NusB is a bacterial transcription antitermination protein, and the version targeted here came from Alphaproteobacteria. The site was a mostly helical surface with an adjoining loop, and the binder was a nanobody.

Target sequence: MTGAAGTFGAASTKSTPAGRRRSAARLAAVQALYEMDMAGAEADEVLEEFLQMRWRHGAAHDDASGPAPRGGDDTPDGGAMTEPDNEFLGDLVHGVSTRRQELDGLIAQALSGERTVDRLETLLRVILRGGAYELSAKPDVPAAVVITEYLDVAHAFFDDKGVSLVNGVLDHLARNLRAGEF

Starting nanobody: QLQLVESGGGLVQAGGSLRLSCTASGRTGVMGWFRQGPGKEREFVASIIWIFELTLYADSVKGRFTISRDNAKNTLYLQMNSLKSEDTAVYYCAKAGEGFFPFSGEYEEGFVVWGKGTRVTVSS

Co-folded model of the target and the binder:
Amino acid sequence: MTGAAGTFGAASTKSTPAGRRRSAARLAAVQALYEMDMAGAEADEVLEEFLQMRWRHGAAHDDASGPAPRGGDDTPDGGAMTEPDNEFLGDLVHGVSTRRQELDGLIAQALSGERTVDRLETLLRVILRGGAYELSAKPDVPAAVVITEYLDVAHAFFDDKGVSLVNGVLDHLARNLRAGEF
Amino acid sequence: QLQLVESGGGLVQAGGSLRLSCTASGRTGVMGWFRQGPGKEREFVASIIWIFELTLYADSVKGRFTISRDNAKNTLYLQMNSLKSEDTAVYYCAKAGEGFFPFSGEYEEGFVVWGKGTRVTVSS
Repeated sequence: MTGAAGTFGAASTKSTPAGRRRSAARLAAVQALYEMDMAGAEADEVLEEFLQMRWRHGAAHDDASGPAPRGGDDTPDGGAMTEPDNEFLGDLVHGVSTRRQELDGLIAQALSGERTVDRLETLLRVILRGGAYELSAKPDVPAAVVITEYLDVAHAFFDDKGVSLVNGVLDHLARNLRAGEF
Repeated sequence: QLQLVESGGGLVQAGGSLRLSCTASGRTGVMGWFRQGPGKEREFVASIIWIFELTLYADSVKGRFTISRDNAKNTLYLQMNSLKSEDTAVYYCAKAGEGFFPFSGEYEEGFVVWGKGTRVTVSS
């Protein structure tokens, strides 16, 4: 049980097909939730449009006839080829939408200084809601994994300051909601 | 400061192919390709969320164009196949501002750093 095992890396979480599908679902959920905030659409409407859009535009467009795992194309090539876990995606979008006020309250408690939930950049707020939801509602996912996953999403869109804010807020929430894991 | 340098434009016959390149001098984040044809407004072509390699295409180029990136070279590509005369345009590489999530409807407004463009002419 060396330091390598103690540094359980984010890469090992995303190295399995199930892990990649869940990571893709988190990114898709953030996209759907962002669209709901910007357009005012309902969760079911946005999910249906999003799944159709990704299906029609995505790399898996031509693979309608085969069984999901052919296996012969098992070379890892990035997240663009991975289909989301749709059940997890739906749970994230509906869960965040249903509990928005509660999640915003949790986020507000973790903010400091001049920051308020209302003043957060919209995409940053959506990422935090996703993380807060999983920390609250998904005890089967370790807190460290939740934090790492949403930091990866934040890294796609924000510099170090935005990423540090996500880390600080989610770490605070994890310590309060998942004390037994720390 | 981030700089974007495009290359690879030129004259090509209809049905032909070209590959455009865009070298970025800094953080890439969300990148895209846009184009402006003669007498037309600039329009979205394709985008990529760099770290996830998640791509989005305009309907007019799907199946013919492929956006990709080389992380080691910090370079964005646009492979253009089956070129048509209506693809004639100046092609621009662009980087999105912080917090922009690419989806339908508001492509150009989210992009804040632009290259100078490279001209593609498709002859019949």

All structures and binding outcomes here were computed, not measured.

At the start, binder V30, I49 and F101 gathered around target F157, while binder I51 and F52 leaned on target A156. Binder R27, E98 and G99 hydrogen-bonded to the nearby target backbone. Each trial mutated the incumbent, meaning the best nanobody so far.

The first trial, F101H, replaced a ring lying against target L27, V30, Q31, Y34, L123 and F157. Honestly, the mutant looked like a step backward in predicted binding. It could not be placed reliably on the target, perhaps because histidine was too polar for this greasy patch.

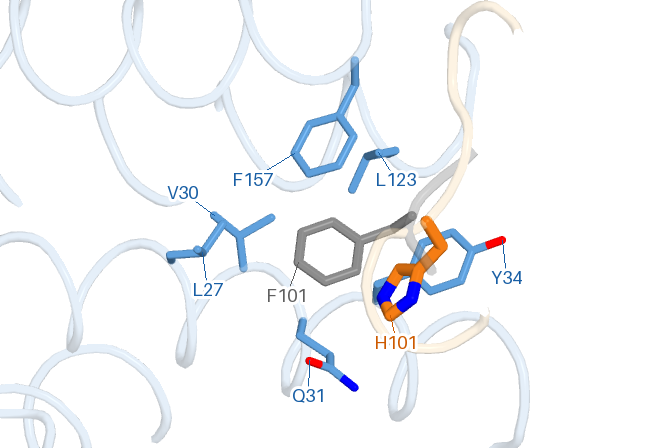
F101H with target L27, V30, Q31, Y34, L123 and F157 (old side chain gray, new orange, target blue). Each close-up shows one of several predicted models, with close polar atoms joined by dashes; the description keeps to bonds found in a majority of the models.

P102D swapped out a proline that grazed target Q31 and F157. According to the prediction, the variant bound worse than the incumbent. Its placement was uncertain, but losing proline's stiffness or adding a charge may have unsettled the loop.

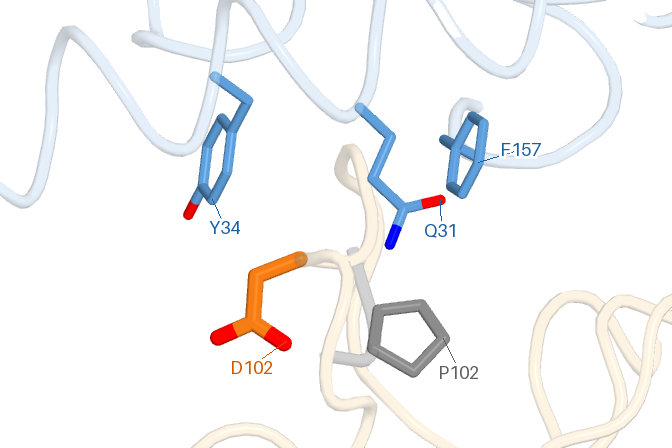
P102D overlaid on the earlier pose, with target Q31, Y34 and F157.

R27M removed an arginine that hydrogen-bonded to the backbone of target H155 and F158. For this variant, predicted binding deteriorated. No dependable pose emerged, plausibly because methionine's side chain cannot donate those bonds.

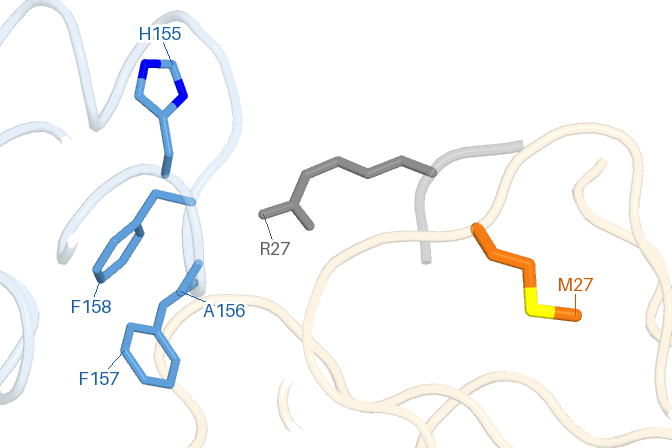
R27M overlaid on the earlier pose, with target H155 through F158.

L54V, F101I and F103M came together. Binder L54 had brushed target L27, F101 had filled the patch around target F157, and F103 had rested on target Y34 and E35. The modelled mutant looked like an improvement and became the incumbent. In a shifted pose, V54 met target L27 and M81, I101 held target Q31, Y34, L123 and F157, and M103 lay against target Q31 and E35. Binder I51 also reached target H155. Smaller hydrophobic side chains may have seated better, though no single mutation could be credited.

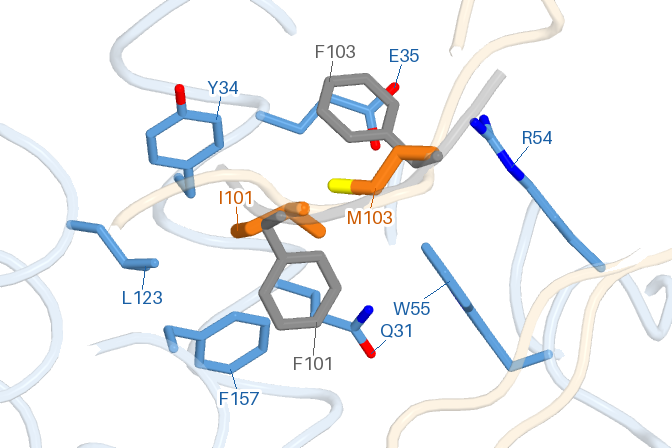
F101I and F103M with target Q31, Y34, E35, L123 and F157.

V54Y enlarged the valine beside target L27 and M81. The prediction had it binding about as well as the incumbent, so valine stayed. Tyrosine kept both neighbors and added target Q31, while a shift brought binder I101 to target V30 and let the backbone of binder P102 hydrogen-bond to Q31. The extra contacts brought no evident gain.

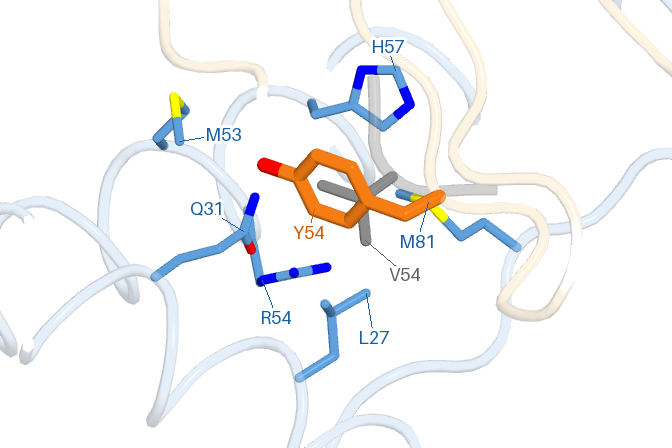
V54Y with target L27, Q31 and M81.

E53G removed a side chain that only skimmed target M81. Here, computed binding deteriorated sharply, with no trustworthy pose. So faint a contact hardly explained the loss; glycine may have made the loop too floppy.

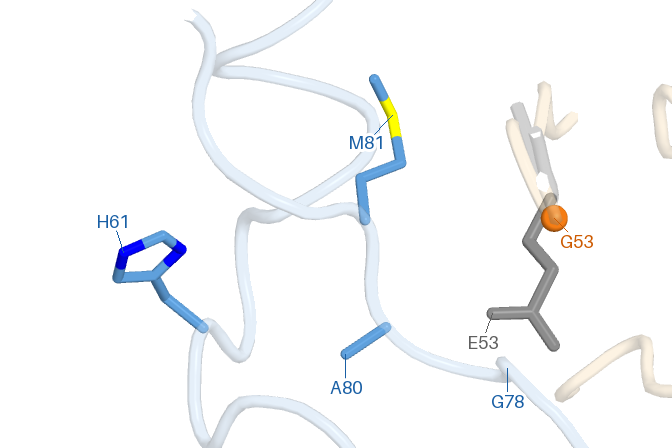
E53G with target H61, G78, A80 and M81.

The next trial combined F52M, E98N and F100M. F52 had pressed on target L27, D152, V153 and A156, and F100 had grazed target F157. E98 had lain against target F158 and D159, bonding to the latter's backbone despite their like charges. Honestly, the prediction looked like a big step backward. The pose was unresolved, and losing the well-packed F52 ring was just one possible cause.

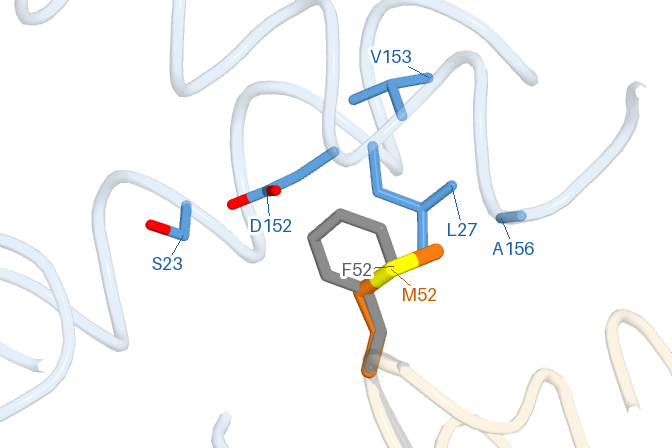
F52M overlaid on the earlier pose, with target L27, D152, V153 and A156.

S104Q lengthened a serine with no lasting target contact. According to the prediction, the variant bound far worse than the incumbent. It had no reliable placement, and the contacts offered no explanation.

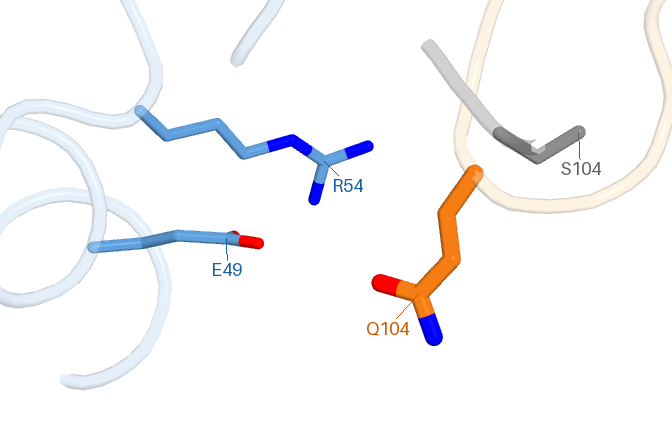
S104Q overlaid on the earlier pose, with target E49 and R54.

G99S altered a glycine whose backbone hydrogen-bonded to that of target F157. For this variant, predicted binding fell steeply. No convincing pose formed, suggesting that this close approach needed glycine's small size or unusual backbone angles.

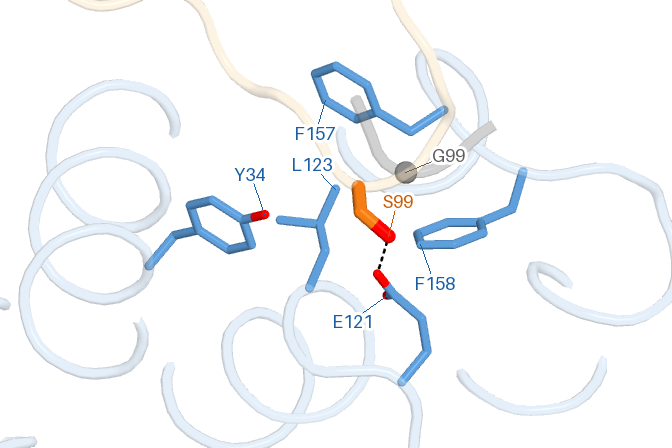
G99S with target L123, F157 and F158.

V30I added a carbon to the binder valine resting on target F157. In the model, the mutant looked like a major setback. Its position was uncertain, but the space beside F157 may have been too snug for isoleucine.

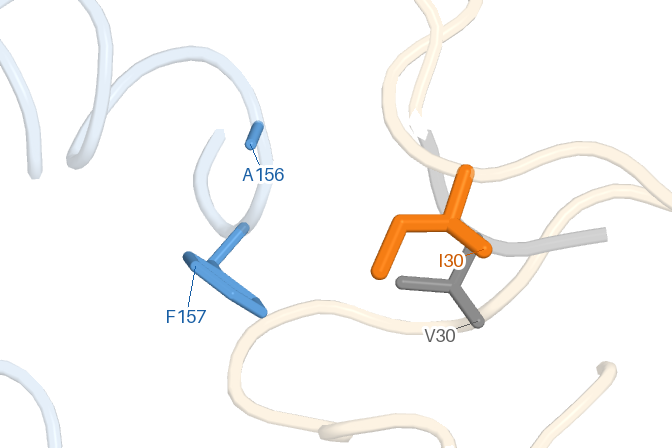
V30I with target A156 and F157.

T55I, G97N and E98P were tried as a set. T55 had brushed target M81, G97 had no regular partner, and E98 had engaged target F158 and D159. The prediction put binding far below the incumbent's, without a dependable pose. Replacing glycine or introducing proline could have distorted the loop leading into binder G99, though neither was tested alone.

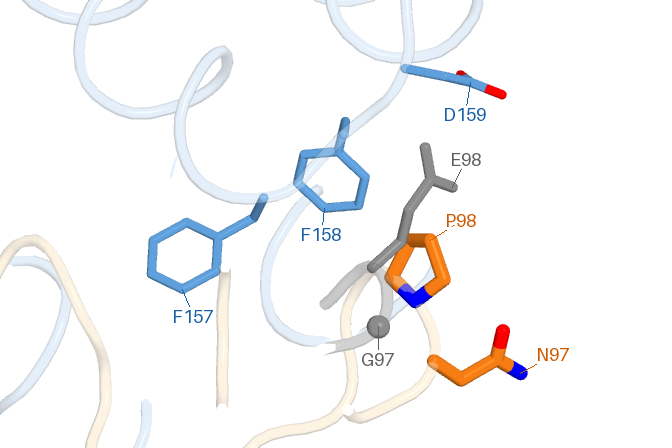
E98P and G97N with target F157, F158 and D159.

E106R reversed the charge of a residue with no consistent target contact. Predicted binding improved greatly, and this variant became the incumbent. The arginine only grazed target M38, but the pose shifted and binder M103 gained packing against target Y34 and M38. The benefit may have been indirect, or may have reflected a friendlier charge near a helix bearing target E35.

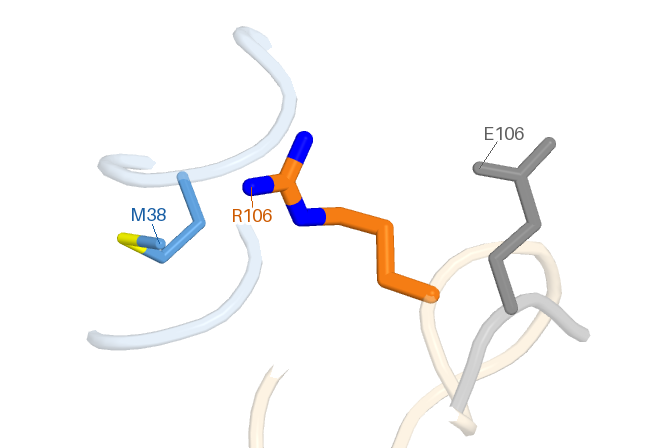
E106R with target M38.

I101Y put a ring where isoleucine had touched target Q31, Y34, L123 and F157. Honestly, the modelled mutant looked like a long step backward. It could not be placed with confidence, and tyrosine's bulk and hydroxyl probably suited the patch poorly.

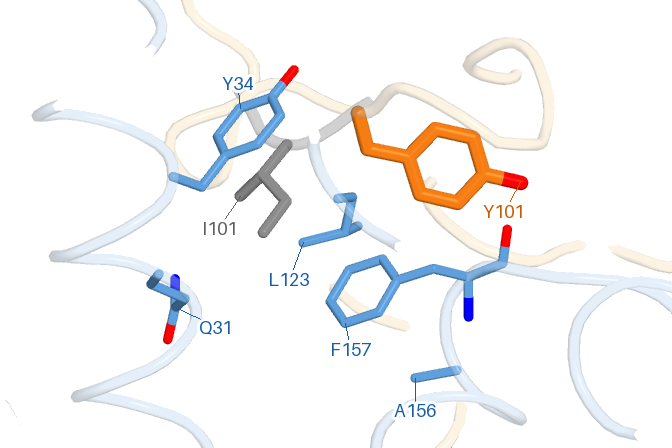
I101Y overlaid on the earlier pose, with target Q31, Y34, L123 and F157.

L56M, F100S and I101L followed. L56 had skimmed target H57, F100 had brushed target Y34, L123 and F157, and I101 had occupied its usual patch. According to the prediction, the variant bound far worse. M56 lost its contact and S100 grazed only F157, although L101 kept isoleucine's partners and binder I49 gained target L27. Lost hydrophobic bulk at 100 or altered branching at 101 might have mattered.

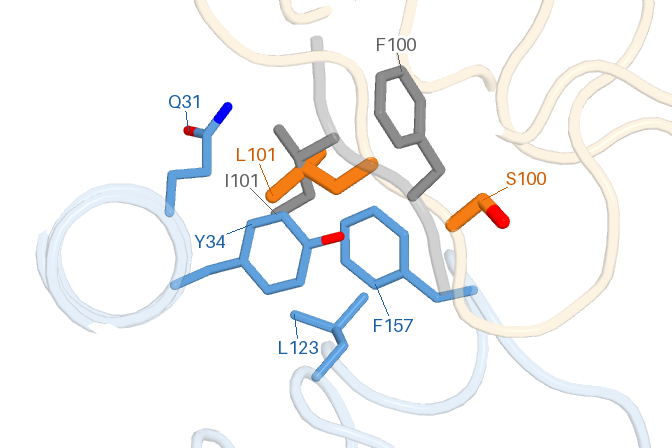
I101L and F100S with target Q31, Y34, L123 and F157.

F100I changed only the ring lightly touching target Y34, L123 and F157. For this variant, computed binding weakened. Isoleucine brushed the same residues, so the contacts did not explain the drop; the ring may have helped shape the binder's own loop.

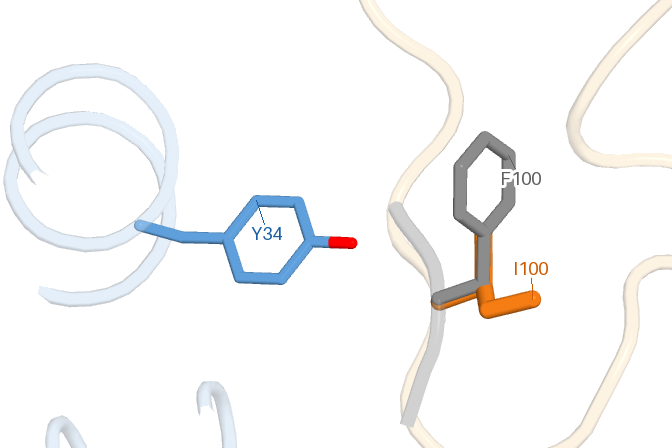
F100I with target Y34.

Another trial joined I49L, G99K and S104T. I49 had leaned on target F157, G99 had bonded to its backbone, and S104 had no stable partner. The mutant looked much poorer in the prediction and found no reliable pose. Given G99S, lysine at 99 was a reasonable but unproven suspect.

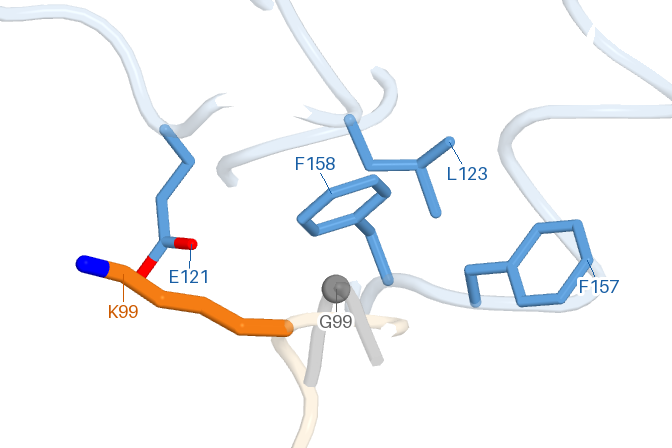
G99K overlaid on the earlier pose, with target E121, L123, F157 and F158.

V30N, I51L and T55S changed residues that had, respectively, rested on target F157, leaned on target H155 and grazed target H57. The variant was predicted to bind far worse than the incumbent. N30 bonded to the backbone of target A156, L51 met target H155 and A156, and S55 still brushed H57. But the pose moved, costing binder R27 its hydrogen bonds to the target backbone and binder F52 its contact with target V153. Those losses probably outweighed the gains.

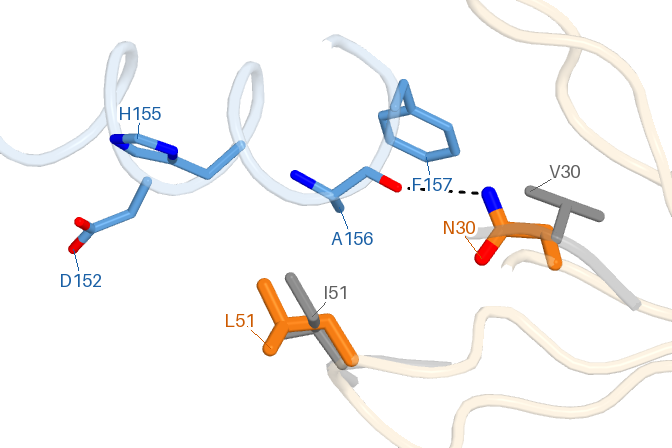
I51L and V30N with target H155, A156 and F157.

I51S put a small polar residue in place of the isoleucine against target H155. For this variant, predicted binding improved, and the mutation was kept. Serine merely skimmed target A156, so added contact was an unlikely reason. Trimming the side chain may have let its neighbors settle.

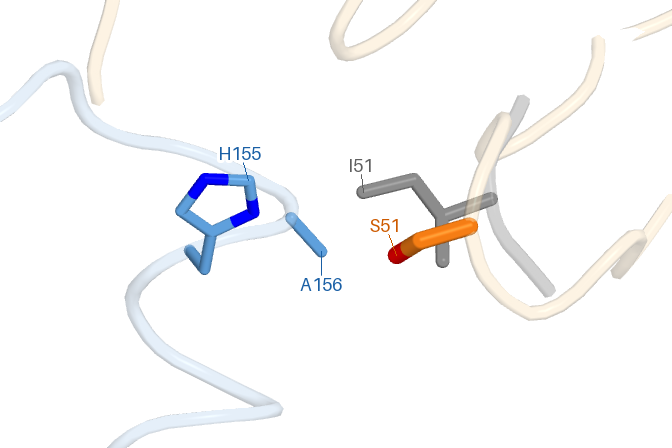
I51S with target H155 and A156.

The best design overall carried I51S, L54V, F101I, F103M and E106R. It had a confidently modelled interface and was predicted to bind far better than the start.

Final nanobody: QLQLVESGGGLVQAGGSLRLSCTASGRTGVMGWFRQGPGKEREFVASIIWSFEVTLYADSVKGRFTISRDNAKNTLYLQMNSLKSEDTAVYYCAKAGEGFIPMSGRYEEGFVVWGKGTRVTVSS

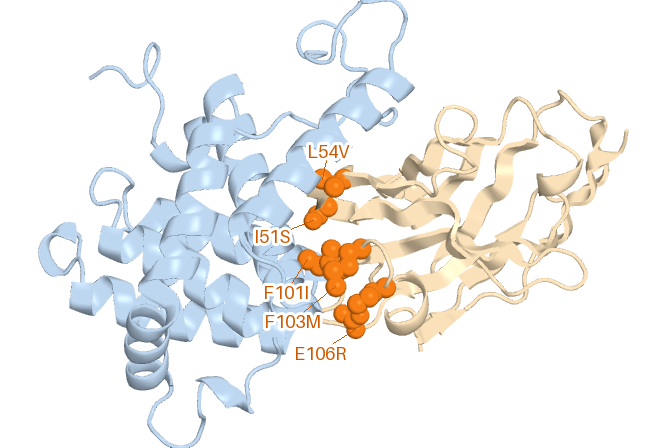
The final complex, with the target pale blue, the binder pale orange and side chains differing from the start as orange spheres.

The predictions favored a close hydrophobic fit around target F157, supplied by binder V30, I49 and I101. Around that core, they favored aromatic F52 against target L27, D152, V153 and A156, and flexible M103 along target Y34, E35 and M38. Valine or tyrosine served at binder position 54, beside target L27 and M81.

The favored polar contacts ran largely to the target's backbone, from binder R27, E98 and G99, and in the final design R27 also formed a salt bridge with target D159. Elsewhere on the binder, the predictions preferred a small serine at 51 and arginine over glutamate at 106.

They disfavored histidine or tyrosine at binder position 101, extra bulk at 30 or 99, and losing the hydrogen-bond donor at 27. They also argued against treating light contact as freedom to mutate: binder E53, F100, P102 and S104 had touched the target little or not at all when tested, yet a single substitution at each lowered predicted binding.